Mutating an antibody Fv against a MoaD/ThiS family protein from Alphaproteobacteria

Target, whose residues carry no prefix: MARVIFYGRLADRAGRERRAPVAGQGETLRHFLTRMAGDDAELAAMLSGQGINFAVNDSIAPPETVIGDADEIAVMPPFSGG

Starting Fv, with heavy (H:) and light (L:) chains each numbered sequentially: VH: QVQLQESGPGLVKPSETLSLTCTVSGGSIDGGIPAWGWIRQPPGKGLEWIGSILYTGNANYNPSLKSRVTISVDTSKNQFSLKMNSMTAADTAVYYCAREQIRLDRERYYAYPDTTDYWGQGTLVTVSS VL: QSALTQPPSVSGAPGQRVAISCTGSSANIGAGYYVHWYQQLPRTAPKLLIYGNNKRASGVPDRFSGSQSGTSASLVITGLQPEDEADYFCQSADSSLNALVFGTGTKVTVL

Folding the sequences together gives this model.
Amino acid sequence: MARVIFYGRLADRAGRERRAPVAGQGETLRHFLTRMAGDDAELAAMLSGQGINFAVNDSIAPPETVIGDADEIAVMPPFSGG
Amino acid sequence: QVQLQESGPGLVKPSETLSLTCTVSGGSIDGGIPAWGWIRQPPGKGLEWIGSILYTGNANYNPSLKSRVTISVDTSKNQFSLKMNSMTAADTAVYYCAREQIRLDRERYYAYPDTTDYWGQGTLVTVSS
Amino acid sequence: QSALTQPPSVSGAPGQRVAISCTGSSANIGAGYYVHWYQQLPRTAPKLLIYGNNKRASGVPDRFSGSQSGTSASLVITGLQPEDEADYFCQSADSSLNALVFGTGTKVTVL
Repeated sequence: MARVIFYGRLADRAGRERRAPVAGQGETLRHFLTRMAGDDAELAAMLSGQGINFAVNDSIAPPETVIGDADEIAVMPPFSGG
Repeated sequence: QVQLQESGPGLVKPSETLSLTCTVSGGSIDGGIPAWGWIRQPPGKGLEWIGSILYTGNANYNPSLKSRVTISVDTSKNQFSLKMNSMTAADTAVYYCAREQIRLDRERYYAYPDTTDYWGQGTLVTVSS
Repeated sequence: QSALTQPPSVSGAPGQRVAISCTGSSANIGAGYYVHWYQQLPRTAPKLLIYGNNKRASGVPDRFSGSQSGTSASLVITGLQPEDEADYFCQSADSSLNALVFGTGTKVTVL
């Protein structure tokens, strides 16, 4: 299962970590995150929001990046006040 | 060795737009986790962070400058750029491009631009009529 | 007003110890963001000196050391050398400004 780590204020809504299986070959990060959010429309909107950044295995990655079950995904907000 | 070099005009008229480009060599702008930043220093004064951009195109800006600053990236040229509108005499400064490392703190779940480990030589921009 | 305040200048004779304070707040150093230090020699770009509060960058002599406590940080130079005459800036992230912030800068003079 791929490991998703949420940083900053995202952790307050999504929790700090989630795990989910990748849906076979060629699944993009965008599709994976939408599917991981499931029926939680607020979470899905937050993950697709402007200014959200991603890293896959400690490398900055666009949402079109193809991922796999061994990957660690960081979801990072823009900077914001505390 | 990553190297950064600023280019652009050294003189800008009041109310006009500054346009600077930073060329990255010795490394790829789309590698790893860095952010690519702009910092300025008025003559004889301290350093002011302007903003930074990820190679994916997402930028963060100093709130005091955000309304007139745009940072952009061109991965095909291994470059990133600064535009700053409505220049005044107070904007006269040495402008540096720089590389910022992103820290993923897994103990506190903080993610932020952290160290500034490579700096360009700087380019003086004078705002004068 | 800068979010990180440093003394404008400090001085010492060769071989002496000088210390540079960096005073922040609960929005930056006090929130657990690391403090970094940069040395700027005359007419040059800054370069990374100390990172992660207390780690020396590559090639930095061990007479430079950093520390952090509460909302403040300190850079200490022991065995002061003439080549240490420079401006020194601290840096931290600041959650309230949504920005990286630099300290006000300290000129070190070697007497």

All structures and binding outcomes here are computed predictions, and none has been measured.

1. The first mutant combines H:P113L in CDR-H3 with L:N98G in CDR-L3, and its predicted binding is stronger than the starting Fv's. Leucine keeps proline's contact with the target's F79, while glycine gives up most of asparagine's contact with F79 and S80. H:L54 now reaches F79 too, and H:N60 hydrogen bonds to its backbone. Removing a side chain may let this target loop settle closer, though neither mutation is tested alone. Both carry forward in this design, now the reference for comparison.

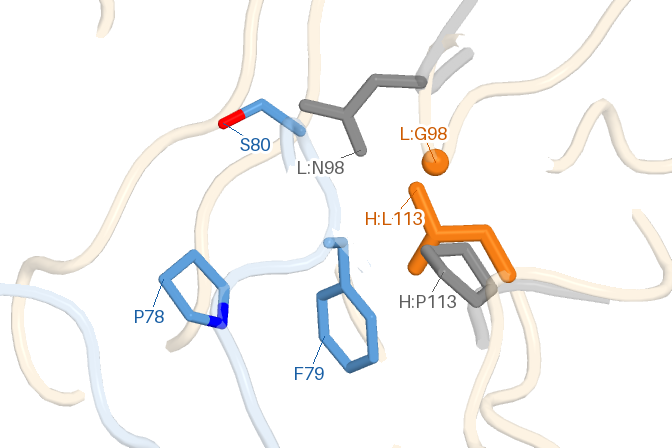
L:N98G and H:P113L beside P78, F79 and S80, with old side chains in gray, new ones in orange and target residues in blue. Here and below, any dashes link polar atoms that lie close in one sampled model; the description keeps to bonds found in a majority of the models.

2. H:Y109R with H:Y112L, both in CDR-H3, is predicted to be very harmful. The tyrosine at H:109 lies against I5 and R16 and hydrogen bonds to E17. Arginine keeps the backbone hydrogen bond to G8 but loses I5 and E17, and its positive charge beside R16 is a plausible source of repulsion. Either residue at H:112 only grazes the target. The reference stays.

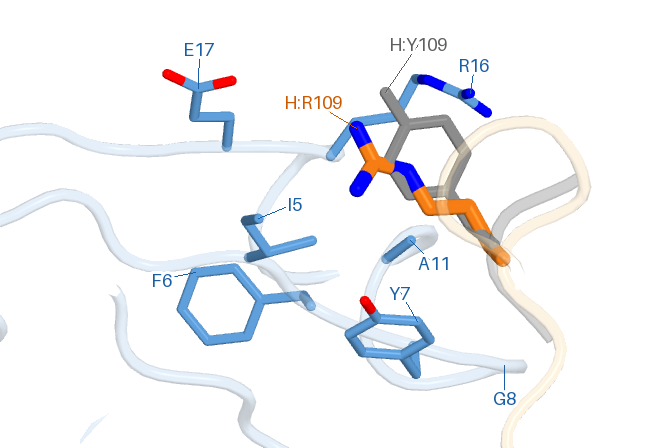
H:Y109R with I5, Y7, G8, R16 and E17.

3. Pairing H:Y109E with H:L113W is predicted to diminish binding greatly. Glutamate might seem a natural partner for R16, and does touch it, but it also lands near the negative D12 and loses I5 and E17. With both charges nearby, this site may suit neither. Meanwhile, tryptophan spreads over F79 and S80 and H:L54 loses F79, so crowding could contribute. Neither mutation is kept.

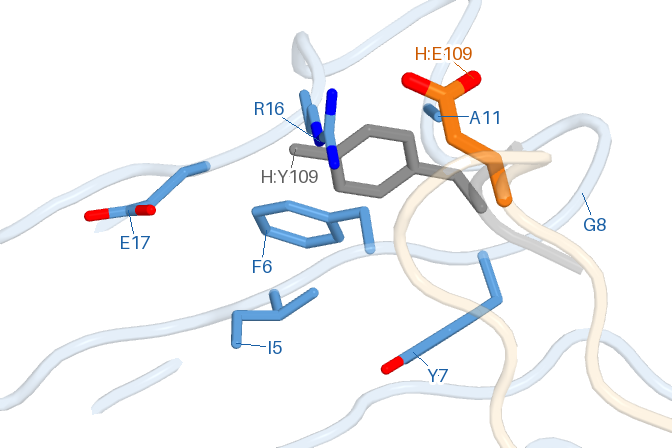
H:Y109E with I5, G8, A11, R16 and E17.

4. With H:I102E in CDR-H3 and L:L97F in CDR-L3, predicted binding is much weaker. The model cannot place this mutant reliably, so its contacts are unknown. In the reference, H:I102 rests against F79 and L:L97 brushes F79 through G81. A charge beside the aromatic ring, or extra bulk beside the loop, could be responsible. The pair is dropped.

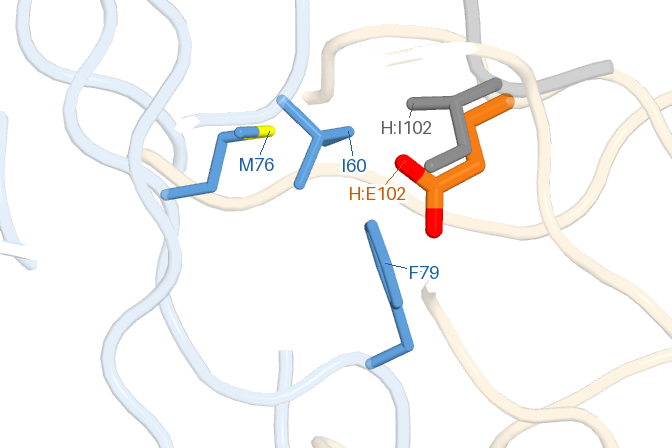
H:I102E laid onto the reference pose, with I60, M76 and F79.

5. H:L104V in CDR-H3, together with L:G98V, is predicted to be harmful. Leucine spans the target strand residues Y7 and M76, whereas the shorter valine reaches only Y7, presumably covering less hydrophobic surface. Valine at L:98 finds no lasting contact, and the hydrogen bond from H:Y109 to E17 disappears. The reference is unchanged.

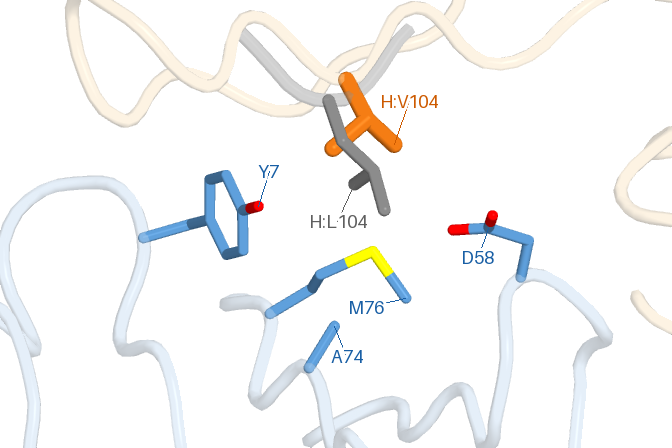
H:L104V with Y7, D58, A74 and M76.

6. Predicted binding is far weaker for H:I102N plus H:Y112R. The polar asparagine lets go of F79. Arginine, unlike the tyrosine it replaces, engages M76, P78 and S80, but the binding pose shifts and CDR-H2 loses contacts with F79 and P62. New hydrogen bonds to S80 apparently cannot make up for that disruption, and the mutant is discarded.

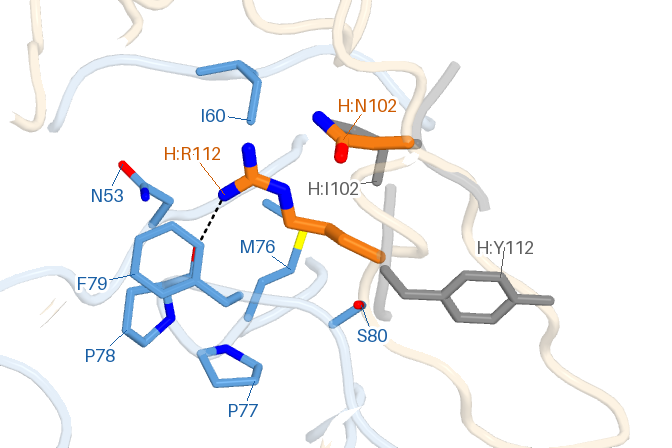
H:Y112R and H:I102N with M76, P78, F79 and S80.

7. The CDR-H1 mutations H:G32I and H:I33W are predicted to diminish binding sharply. Tryptophan extends isoleucine's contacts with D58 and I60 to include A55 and M76, and hydrogen bonds to the D58 backbone. However, H:32 loses its backbone hydrogen bond with I60, and H:Y109 loses E17. Glycine may allow a close backbone approach that a branched residue hinders, though the bulky tryptophan could also be responsible. Neither is retained.

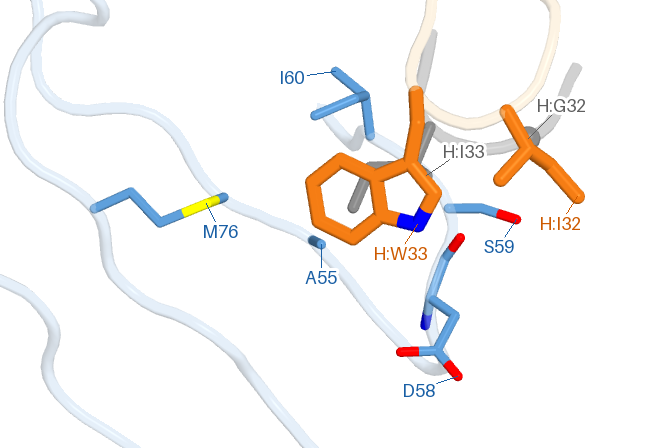
H:I33W and H:G32I with A55, D58, S59, I60 and M76.

8. For H:N58S in CDR-H2 with H:D117F in CDR-H3, predicted binding is weaker. Serine preserves asparagine's hydrogen bond to N53, and neither residue at H:117 holds a contact with the target. H:N60 does lose its hydrogen bond to the F79 backbone, but the contacts do not reveal which mutation causes this. The reference stands.

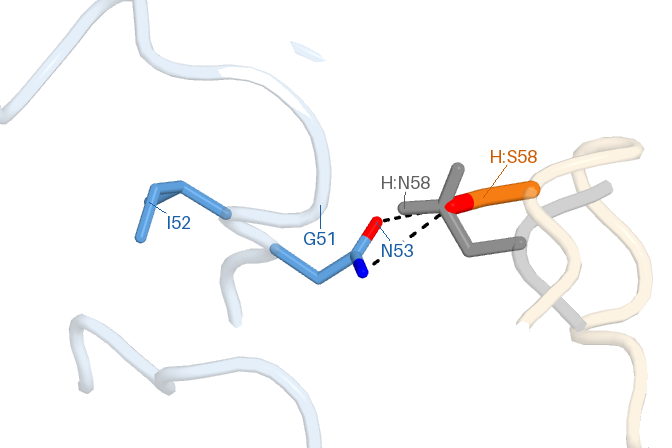
H:N58S with G51, I52 and N53.

9. Combining H:I33E with H:A111L in CDR-H3 is predicted to be strongly harmful. Glutamate trades contact with D58 and I60 for a hydrogen bond to S59. The small alanine fits against Y7 and M76, whereas leucine leaves Y7 and meets N53, M76 and F79 in a shifted pose. Other contacts form, but H:G32 loses I60, H:L54 loses N53 and H:I102 loses F79. A charge by the hydrophobic I60, or bulk at H:111, may force the move. Both mutations are set aside.

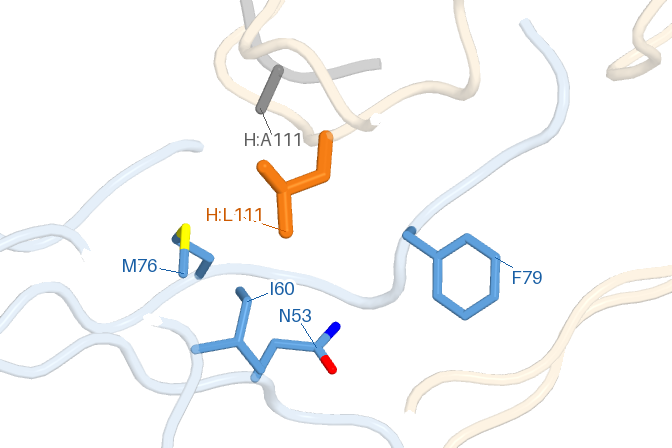
H:A111L with N53, I60, M76 and F79, the reference laid onto the mutant's pose.

10. H:I33L with H:N60D in CDR-H2 is predicted to boost binding. Leucine gives up D58 but keeps hydrophobic contact with I60, which H:I102 now also touches, and H:G32 gains a hydrogen bond to S59. Asparagine at H:60 engages only F79, while aspartate lies along P78, F79 and S80, hydrogen bonding to the F79 and S80 backbone and to the S80 side chain. A carboxylate is a good acceptor for backbone amides and a serine hydroxyl, which may explain the gain, although the two effects cannot be separated. This mutant becomes the reference.

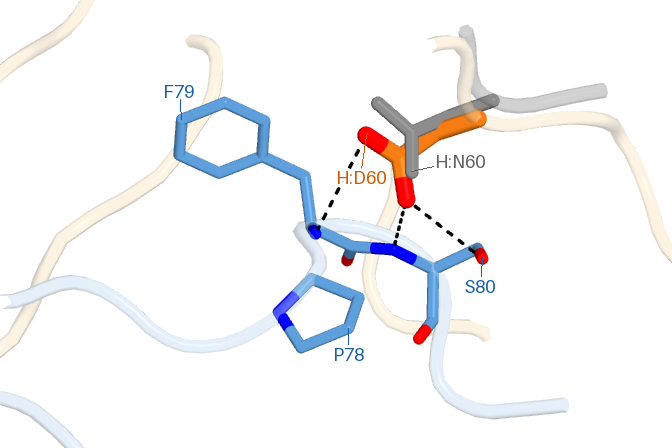
H:N60D with P78, F79 and S80.

11. H:G31K in CDR-H1 plus H:Y110G in CDR-H3 is predicted to diminish binding. Lysine loses glycine's faint contact with S59, H:110 only skims Y7 before and after, and H:I102 slips off I60. These small changes explain little, though exchanging glycines could alter the shape or flexibility of either loop. The pair is not kept.

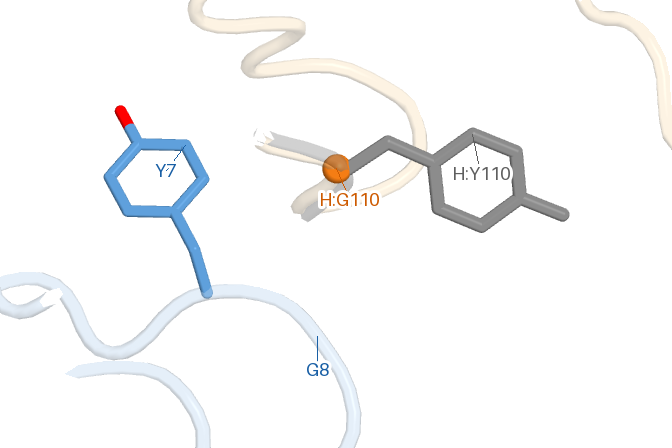
H:Y110G with Y7 and G8.

12. H:N58S, now paired with L:A31G in CDR-L1, is predicted to be harmless, with no gain either. Serine still hydrogen bonds to N53 but lies less closely against it, and L:31 stays off the target. H:L54 loses F79 and H:I102 loses I60 at no evident cost. This hints that H:D117F accounts for the loss in mutant 8, although the background differs. The reference stays.

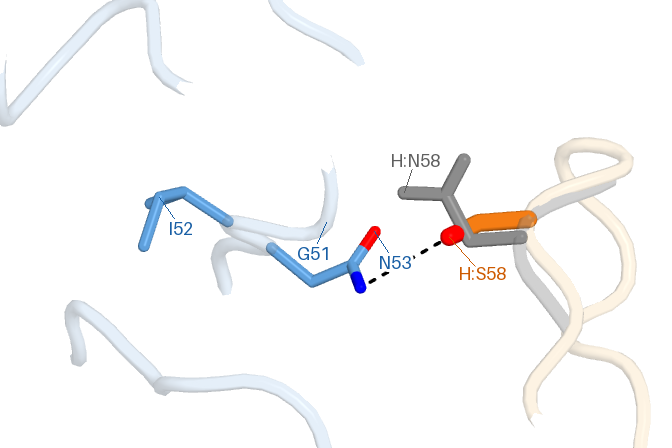
H:N58S with G51, I52 and N53.

13. Predicted binding is much weaker with H:L104E and L:G98L. Glutamate keeps Y7 but loses M76 and sits near the like charge of D58. At L:98, a backbone hydrogen bond to S80 survives, while H:D60 loses close contact with F79 and H:N58 with N53. As in mutant 5, leucine at H:104 and glycine at L:98 are replaced together, so either may matter, and repulsion from D58 could add to the cost. Both original residues remain.

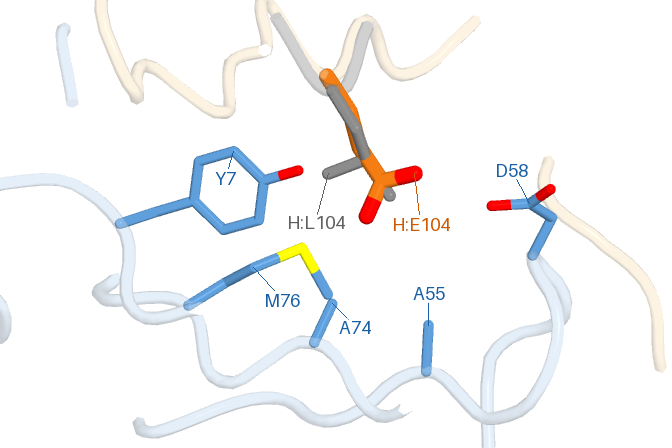
H:L104E with Y7, D58 and M76.

14. H:N58S with H:Y110E leaves predicted binding about the same. Serine again maintains the hydrogen bond to N53, glutamate only brushes Y7 and G8, and H:I102 loses I60. A peripheral position such as H:110 seems able to take a charge. With no advantage, neither mutation carries forward.

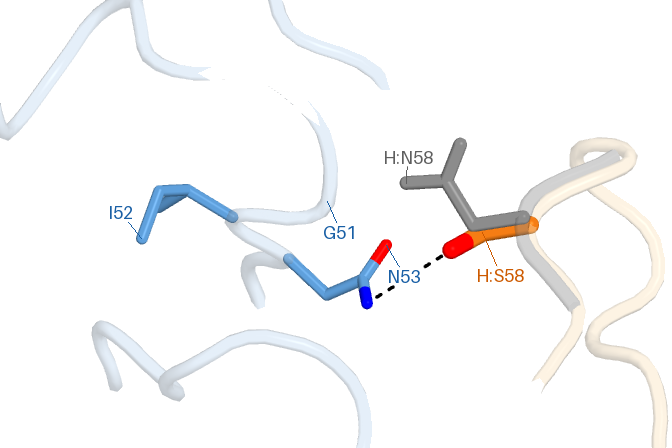
H:N58S with G51, I52 and N53.

15. L:Y34N in CDR-L1 and L:A57P in CDR-L2 are together predicted to be harmless. Neither position has a persistent contact with the target before or after mutation, which fits the lack of any gain or loss. The reference is retained.

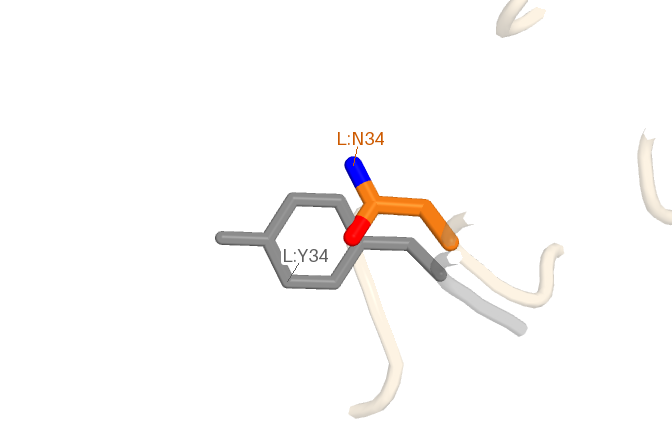
L:Y34N, with no target residue near enough to be drawn.

16. For H:Y109L with H:Y110H, predicted binding is essentially unchanged. Leucine keeps the G8 backbone bond and contact with R16 but loses I5 and E17. Histidine, like tyrosine, only grazes Y7, and the H:R106 backbone gains a hydrogen bond to R16. The I5 and E17 contacts thus appear dispensable, suggesting that mutants 2 and 3 suffer from their charges or their accompanying mutations. The reference stays.

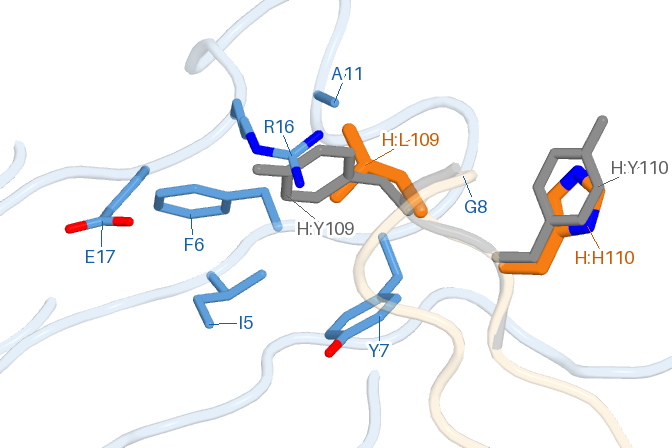
H:Y109L and H:Y110H with I5, Y7, G8, R16 and E17.

The best design overall is mutant 10, carrying H:I33L, H:N60D, H:P113L and L:N98G. Its interface is confidently modelled, and its predicted binding is far stronger than that of the starting Fv.

Final sequence: VH: QVQLQESGPGLVKPSETLSLTCTVSGGSIDGGLPAWGWIRQPPGKGLEWIGSILYTGNADYNPSLKSRVTISVDTSKNQFSLKMNSMTAADTAVYYCAREQIRLDRERYYAYLDTTDYWGQGTLVTVSS VL: QSALTQPPSVSGAPGQRVAISCTGSSANIGAGYYVHWYQQLPRTAPKLLIYGNNKRASGVPDRFSGSQSGTSASLVITGLQPEDEADYFCQSADSSLGALVFGTGTKVTVL

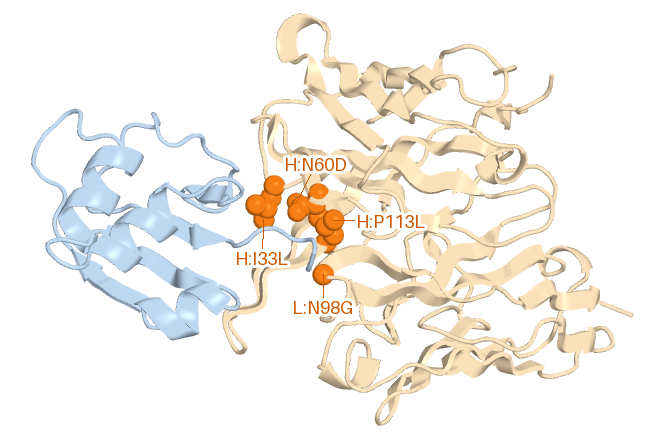
The final complex, with the target in pale blue, the Fv in pale orange and side chains that differ from the start as orange spheres.

The predictions favor a binder that holds the target's P78 to G81 loop, where both improving mutants make changes. Hydrophobic side chains at H:L54, H:I102 and H:L113 surround F79, the carboxylate of H:D60 engages F79 and S80, and the backbones of L:L97 and L:G98 hydrogen bond to G81 and S80.

Around I60, they favor glycine at H:32 for backbone hydrogen bonding and a medium aliphatic residue at H:33, supported by H:Y55 and by H:T56 against P62. Y7 and M76 are best covered by leucine at H:104 and the small alanine at H:111. H:58 suits a small polar partner for N53, either asparagine or serine, and H:109 an uncharged residue such as tyrosine or leucine. H:R106 forms salt bridges with D58 and E72, though no mutant tests their value.

Because mutations come in pairs, the cautions are inferences. The predictions disfavor charges at H:33, H:104 and H:109, polar residues at H:102, added bulk at H:32, H:111 and L:98, and tryptophan at H:33 or H:113. Both mutants replacing H:Y112 also fare poorly, despite its slight contact. Extra contacts seem to help only when the existing pose and its key backbone hydrogen bonds survive.